Engineer: The target is the Replication factor C C-terminal domain-containing protein from Pentapetalae.

Target sequence: MEAVIGSHGCCHERGKMQEHKLDEMMKKTRVGIKVIPQEVVQAFFSACKSGNFDLANKEVNNVIAEGYPVSQMLSQLFDIVVEADGVSDEQKAKICKKLGEVDKCLVDGADEYLQLLDVASNTMRVLCNMPLEFSYEN

Starting minibinder: EREKDIKAFRLVLKKLLKAVNIAKYAINNGDDSDDDVRAMLYFIQKAIKKKAKRNGSDDSIELLVDEIFKILLERL

Backbone model:
Amino acid sequence: MEAVIGSHGCCHERGKMQEHKLDEMMKKTRVGIKVIPQEVVQAFFSACKSGNFDLANKEVNNVIAEGYPVSQMLSQLFDIVVEADGVSDEQKAKICKKLGEVDKCLVDGADEYLQLLDVASNTMRVLCNMPLEFSYEN
Amino acid sequence: EREKDIKAFRLVLKKLLKAVNIAKYAINNGDDSDDDVRAMLYFIQKAIKKKAKRNGSDDSIELLVDEIFKILLERL
């Protein structure tokens, strides 16, 4: 059970089970979880850190187009945020607060694309020291 | 040897400690409603337990996470 073979399997991207040509392998049925490649999650975070809205939006569209569950994206993004150097505890808390808010909204059936975009927008504003409050309770 | 298991355990523990600091900051310095902080705490707790499961950790670290976040939630 604890023998998680995918535990950093091989260095090759296929180390993550490679899902190569293995049929129906858990490409998406492994407990219904589709693991997002680390480089995708990192690119999303880096885009937010850059302050480039077009780049961040491009990364959002990529996650959605690939069919990755947004709830999984939030979890993996949390892993990056927690370990991020150069990001203060205040910034991390503001980002995690949005992650928790969105995670709750997704459980309630909110639109995944709009919610992930909200995450990207909030994360960028936090990392670039922009005002977080757009408007009052819309 | 079991060095891999120990490294995996330490990695999750290190992440847990960092997450607790973030949570404590939000609890102590937040100007938001308790519901918003609670949603954040539940999300963080879930994310860490998910990481622990992927690393092959068993009950011990998941129980620790649950106990810690129970205490954090009670401080709201």

Analyst: Every structure and binding effect here is a computational prediction, with no experimental measurement behind it.

Engineer: Before I order a binder with Ala39→Asn and Phe43→Met, do they hurt binding?

Analyst: Yes, predicted binding suffers badly. In binder helix 2, Phe43 lies against the target's Leu74, Ser75, Phe78, Leu99, Gly100 and Asp103. Methionine adds Cys96 but loses Leu74 and Ser75, while Asn39 presses on Gly100, which alanine only grazes. This trial cannot divide the blame. The starting design remains the template, our best so far.

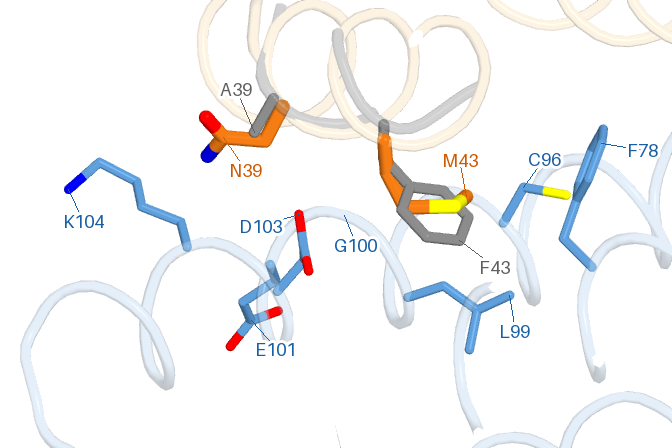
Phe43→Met and Ala39→Asn near target Phe78, Leu99 and Gly100, with old side chains gray, new ones orange and target residues blue. The close-ups each come from a single predicted structure, whose polar contacts are dashed; the discussion ignores those that don't recur across predictions.

Engineer: What consequence does Phe43→Met have alone?

Analyst: Predicted binding becomes far weaker, and the binder has no reliable placement. Methionine is hydrophobic too, but a flexible chain probably cannot fill the site around target Phe78 and Leu99 as a flat ring does. Phe43 stays.

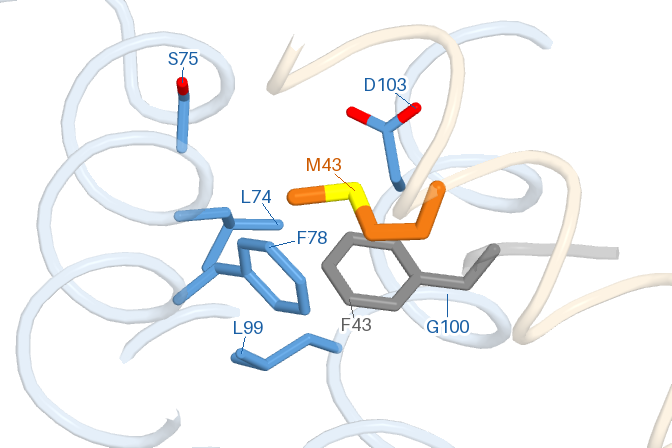
Phe43→Met with target Leu74, Phe78 and Leu99.

Engineer: Would a Tyr25→Phe variant outcompete the template?

Analyst: Plausibly not; they look evenly matched in the predictions. Either ring, on binder helix 1, rests against the target's Asp89 and Glu90, so the hydroxyl seems dispensable. The template keeps tyrosine.

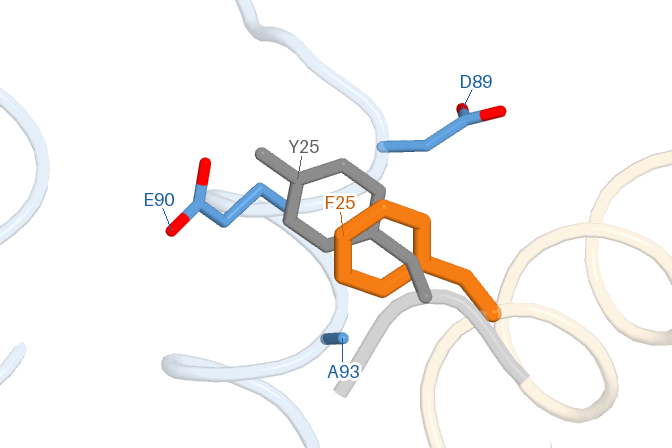
Tyr25→Phe beside target Asp89 and Glu90.

Engineer: If I order Ala47→Ile, does binding suffer?

Analyst: No, it is predicted to be essentially neutral. Alanine in helix 2 touches the target's Phe78; isoleucine also reaches Ser75, and binder Lys51 gains a salt bridge to target Asp79. There seems to be room here, but no clear reward for filling it, so Ala47 stays.

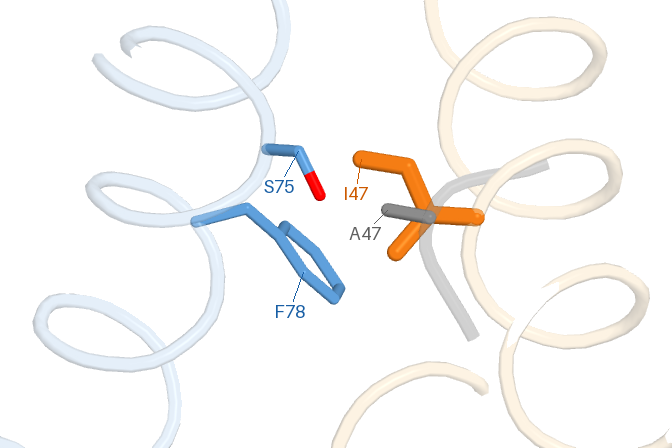
Ala47→Ile beside target Ser75 and Phe78.

Engineer: What does Ile22→Gln do to binding?

Analyst: Predicted binding becomes far weaker, with no dependable docking arrangement. Ile22, in helix 1, nestles among the target's Val82, Lys92, Ala93 and Cys96. That largely nonpolar setting probably offers little to repay burying a polar amide. The template is unchanged.

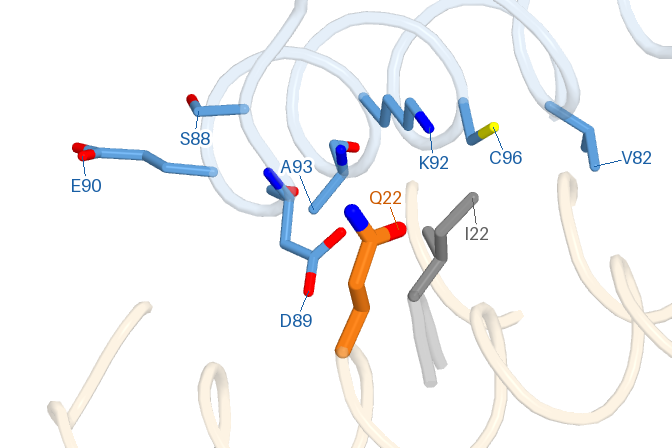
Ile22→Gln, laid onto the earlier design's pose, with target Val82, Lys92, Ala93 and Cys96.

Engineer: Would Ile22→Arg with Ala47→Val outcompete the template?

Analyst: No, it is predicted to lose heavily, and its position on the target is uncertain. I suspect the long, charged arginine in the niche by target Val82 and Lys92, since position 47 tolerates isoleucine. Valine is not tested alone, though, and neither replacement is kept.

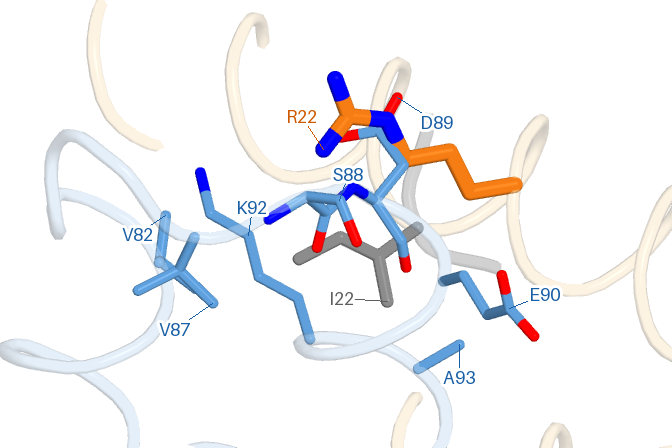
Ile22→Arg, laid onto the earlier design's pose, near target Val82, Lys92 and Ala93.

Engineer: Before Ile44→Met goes on the order sheet, does it hurt binding?

Analyst: No, it is predicted to help. Isoleucine in helix 2 touches the target's Phe78; methionine holds that contact and extends to Cys96. Its longer, unbranched chain may settle better on this hydrophobic surface. The Met44 variant becomes the template.

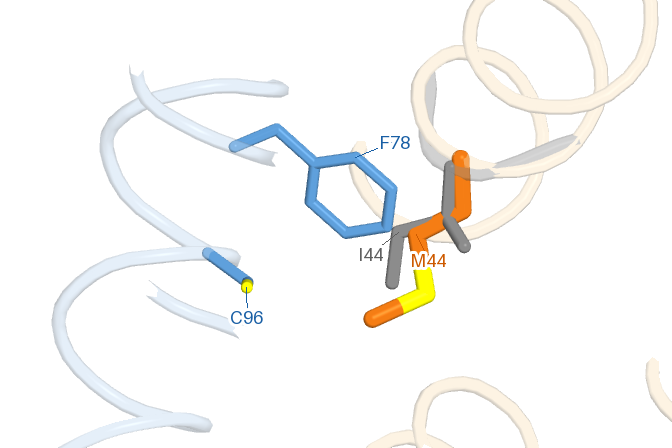
Ile44→Met with target Phe78 and Cys96.

Engineer: What consequence do Ile22→Ala and Ala26→Ser have?

Analyst: Predicted binding becomes far weaker. Ala22 still touches the target's Lys92 but loses Val82 and Ala93, probably leaving a gap. Position 26 only brushes Ala93 either way, and binder Asp36 ends up near the like-charged target Glu101. The lost bulk is my main suspect, though it is not isolated. Both are dropped.

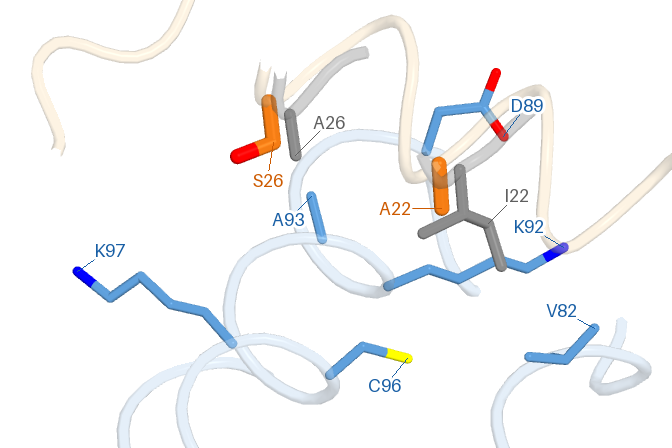
Ile22→Ala and Ala26→Ser near target Val82, Lys92 and Ala93.

Engineer: Would Ile22→Phe with Met40→Gln beat the template?

Analyst: No, it is expected to lose by a wide margin, with no convincing bound arrangement. The ring may crowd Ile22's niche, while glutamine makes helix 2 more polar where Met40 lies against the target's Cys96 and Lys97. Either could be responsible, and neither is kept.

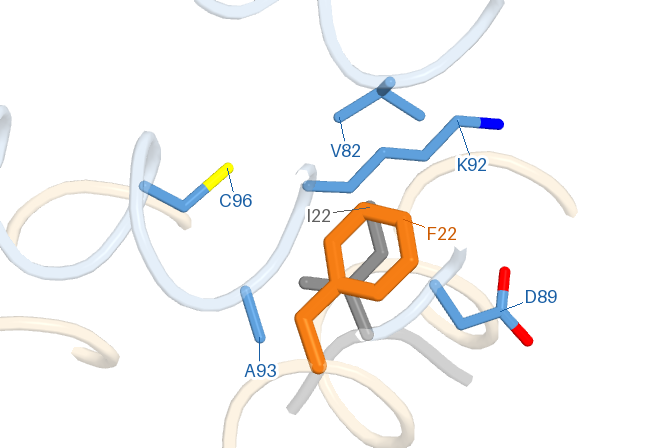
Ile22→Phe among target Val82, Lys92, Ala93 and Cys96.

Engineer: Before I order Lys15→Arg with Ile22→Leu, do they hurt?

Analyst: Yes, predicted binding suffers. Arg15, in helix 1, keeps lysine's salt bridge to the target's Asp79 and adds one to Glu83. Leu22 retains target Lys92 but trades Val82 and Ala93 for Asp89. That suggests isoleucine's shape matters beyond its hydrophobicity, although arginine's own effect is unknown. The template stands.

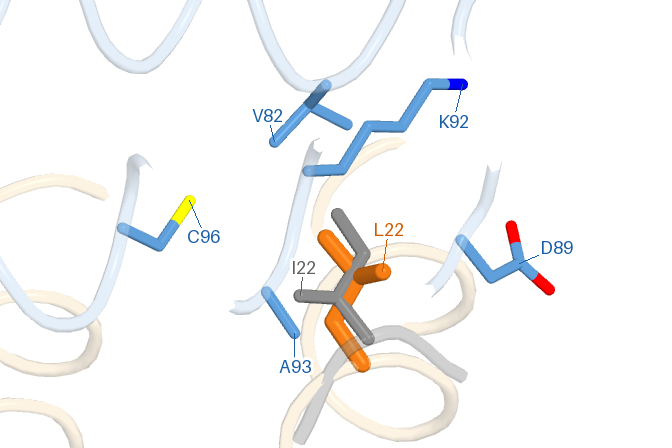
Ile22→Leu near target Val82, Asp89, Lys92 and Ala93.

Engineer: What follows from Lys15→Tyr and Asp32→Phe?

Analyst: Predicted binding becomes stronger, and both enter the template. Tyr15 exchanges the salt bridge to target Asp79 for a hydrogen bond and lays its ring against Phe78 and Val82. In the binder's loop, Phe32 gives up a salt bridge to target Lys97 but covers Ala93, Lys94 and Lys97, whose lysine stems offer nonpolar surface.

Binder Asp36 now pairs with Lys97, and Ala19 meets target Phe78, while Met44 loses target Cys96 and Lys50 loses its hydrogen bond to target Gln72. Broader packing probably outweighs the losses, but neither ring can take the credit alone.

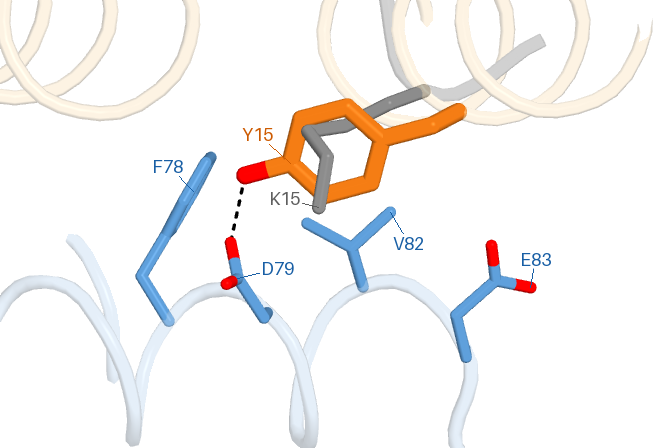
Lys15→Tyr with target Phe78, Asp79 and Val82.

Engineer: Would Ala47→Arg with Lys51→Ala outcompete this template?

Analyst: No, it is predicted to lose. Arg47 keeps alanine's contacts with the target's Ser75 and Phe78, adding a hydrogen bond to the Ser75 backbone and a salt bridge to Asp79. Ala51 abandons lysine's faint contact with Asp79. Meanwhile, binder Arg54 loses its Asp79 bridge, Ala19 leaves Phe78 and Phe43 leaves Ser75, though Met44 regains target Cys96. The new bonds may simply displace useful contacts. Neither replacement is kept.

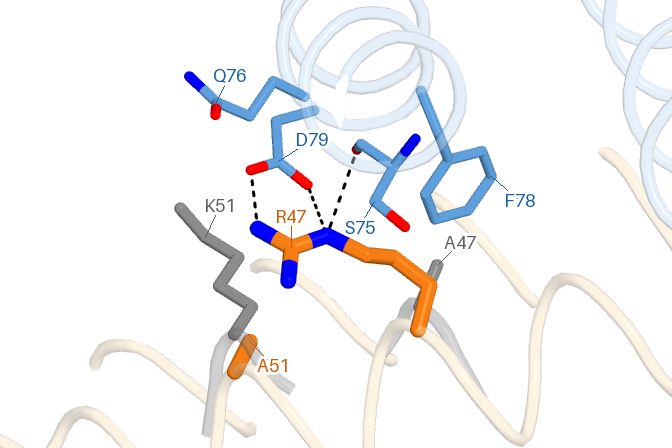
Ala47→Arg and Lys51→Ala near target Ser75, Phe78 and Asp79.

Engineer: If I order Ile22→Gly with Phe43→Tyr, does binding suffer?

Analyst: Yes, severely in the prediction, which finds no trustworthy placement. Glycine removes the side chain facing target Val82 and can loosen a helix; tyrosine brings a hydroxyl into the mostly nonpolar site by target Leu74 and Leu99. Their effects cannot be separated, and the template keeps Ile22 and Phe43.

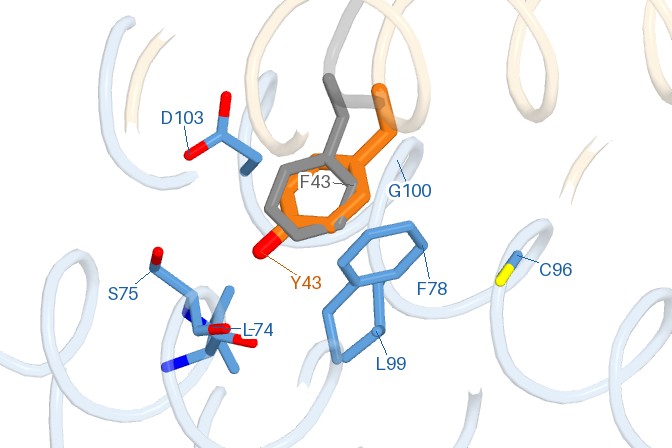
Phe43→Tyr with target Leu74, Phe78 and Leu99.

Engineer: What consequence do Ala19→Met and Arg54→Ile have?

Analyst: Essentially none; predicted binding is about the same. Met19 touches the target's Phe78 as alanine does, and Ile54 swaps a salt bridge to target Asp79 for contact with target Val35. Binder Tyr15 loses Phe78 and shifts its hydrogen bond to the Asp79 backbone, Ile22 loses target Val82, and Met40 gains target Ala93. Gains and losses may cancel, so the template stays.

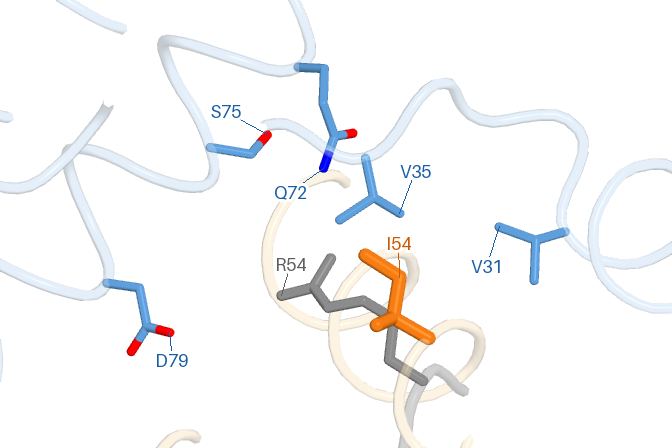
Arg54→Ile with target Val35 and Asp79.

Engineer: Would Phe43→Glu outcompete the template?

Analyst: No, it is predicted to fall far behind. Of the ring's packing partners on the target, glutamate keeps only Phe78, and its negative charge sits near Asp103. Binder Tyr15 and Ala19 also lose Phe78. Lost hydrophobic contact and charge repulsion probably compound each other. Phe43 stays.

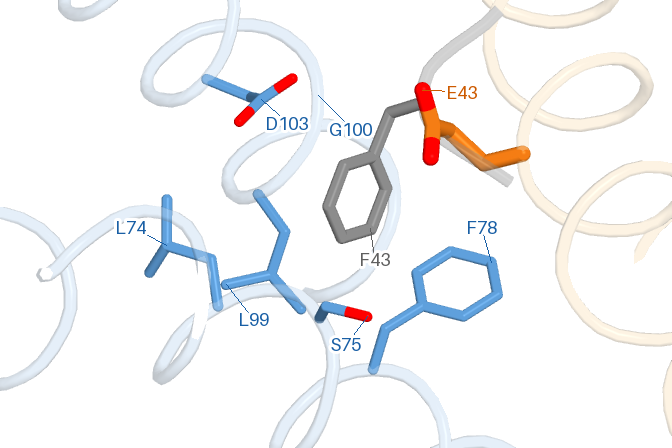
Phe43→Glu near target Phe78, Leu99 and Asp103.

Engineer: Before I add Met40→Trp to the order, does it hurt?

Analyst: Yes, predicted binding suffers greatly, and no bound arrangement is credible. Methionine can bend to fit against the target's Cys96 and Lys97, whereas a large, rigid indole probably cannot. The template retains Met40.

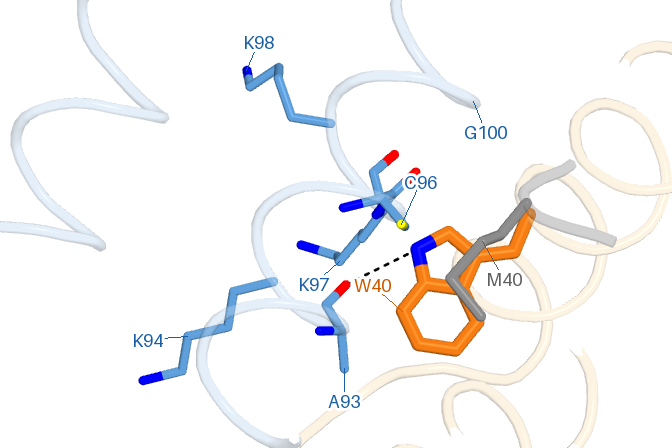
Met40→Trp near target Cys96, Lys97 and Gly100.

Engineer: What do Lys24→Asn and Asp36→Glu do to binding?

Analyst: Predicted binding becomes stronger, and both join the template. Position 24, in helix 1, has no lasting target contact either way. Glu36, in helix 2, keeps aspartate's packing and salt bridge with target Lys97, and binder Ala47 loses target Ser75. The contacts don't explain the gain. Glutamate's longer reach or greater helix preference might contribute, but neither replacement is tested alone.

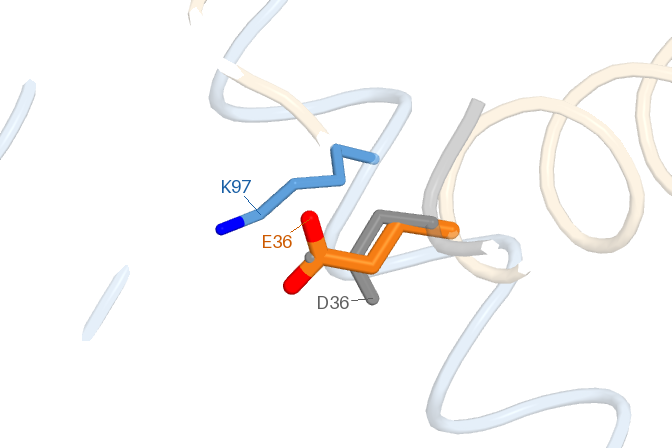
Asp36→Glu beside target Lys97.

Engineer: Would Ala39→Ser outcompete the template?

Analyst: Plausibly not; the predictions have them evenly matched. Both side chains only skim the target's Gly100, Glu101 and Lys104, so the hydroxyl apparently finds little to do. Ala39 stays.

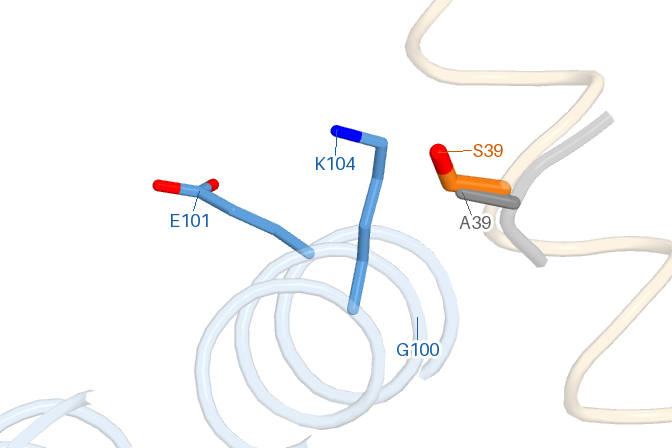
Ala39→Ser near target Gly100, Glu101 and Lys104.

Engineer: Which design is best overall?

Analyst: The one carrying Lys15→Tyr, Lys24→Asn, Asp32→Phe, Asp36→Glu and Ile44→Met. It is predicted to bind far better than the start, with a confidently modelled interface.

Final sequence: EREKDIKAFRLVLKYLLKAVNIANYAINNGDFSDDEVRAMLYFMQKAIKKKAKRNGSDDSIELLVDEIFKILLERL

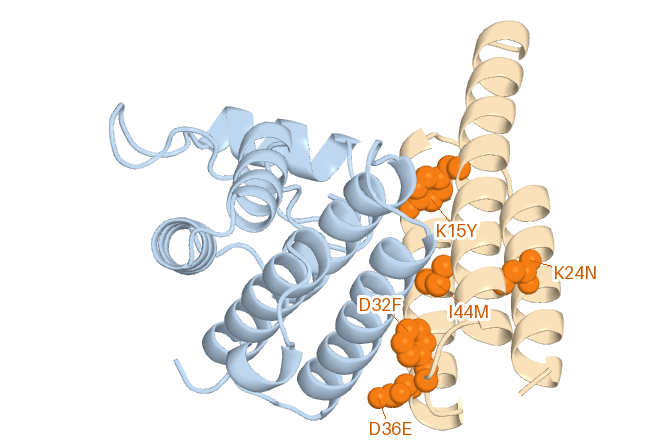
The whole final complex, with the target pale blue, the binder pale orange and side chains that differ from the start as orange spheres.

Engineer: So what does this target want from a binder?

Analyst: The predictions favor closely fitted hydrophobic side chains on its helical face. The binder needs phenylalanine at 43, by target Leu74, Phe78 and Leu99, and isoleucine at 22, by target Val82, Ala93 and Cys96. Flexible methionines suit position 40, against Cys96 and Lys97, and position 44, against Phe78.

Around that core, they favor Tyr15 and Phe32 as a pair, adding aromatic cover over target Phe78 and Val82 and over Ala93, Lys94 and Lys97. Binder Glu36, favored together with Asn24, pairs with target Lys97, while binder Lys18 and Lys46 pair with target Glu83 and Asp103. Positions 25, 39 and 47 tolerate modest changes without clear benefit.

The predictions argue against polar or reshaped side chains at 22, a flexible or acidic one at 43, and tryptophan at 40. Extra salt bridges are no assurance of better predicted binding when hydrophobic packing is lost alongside them.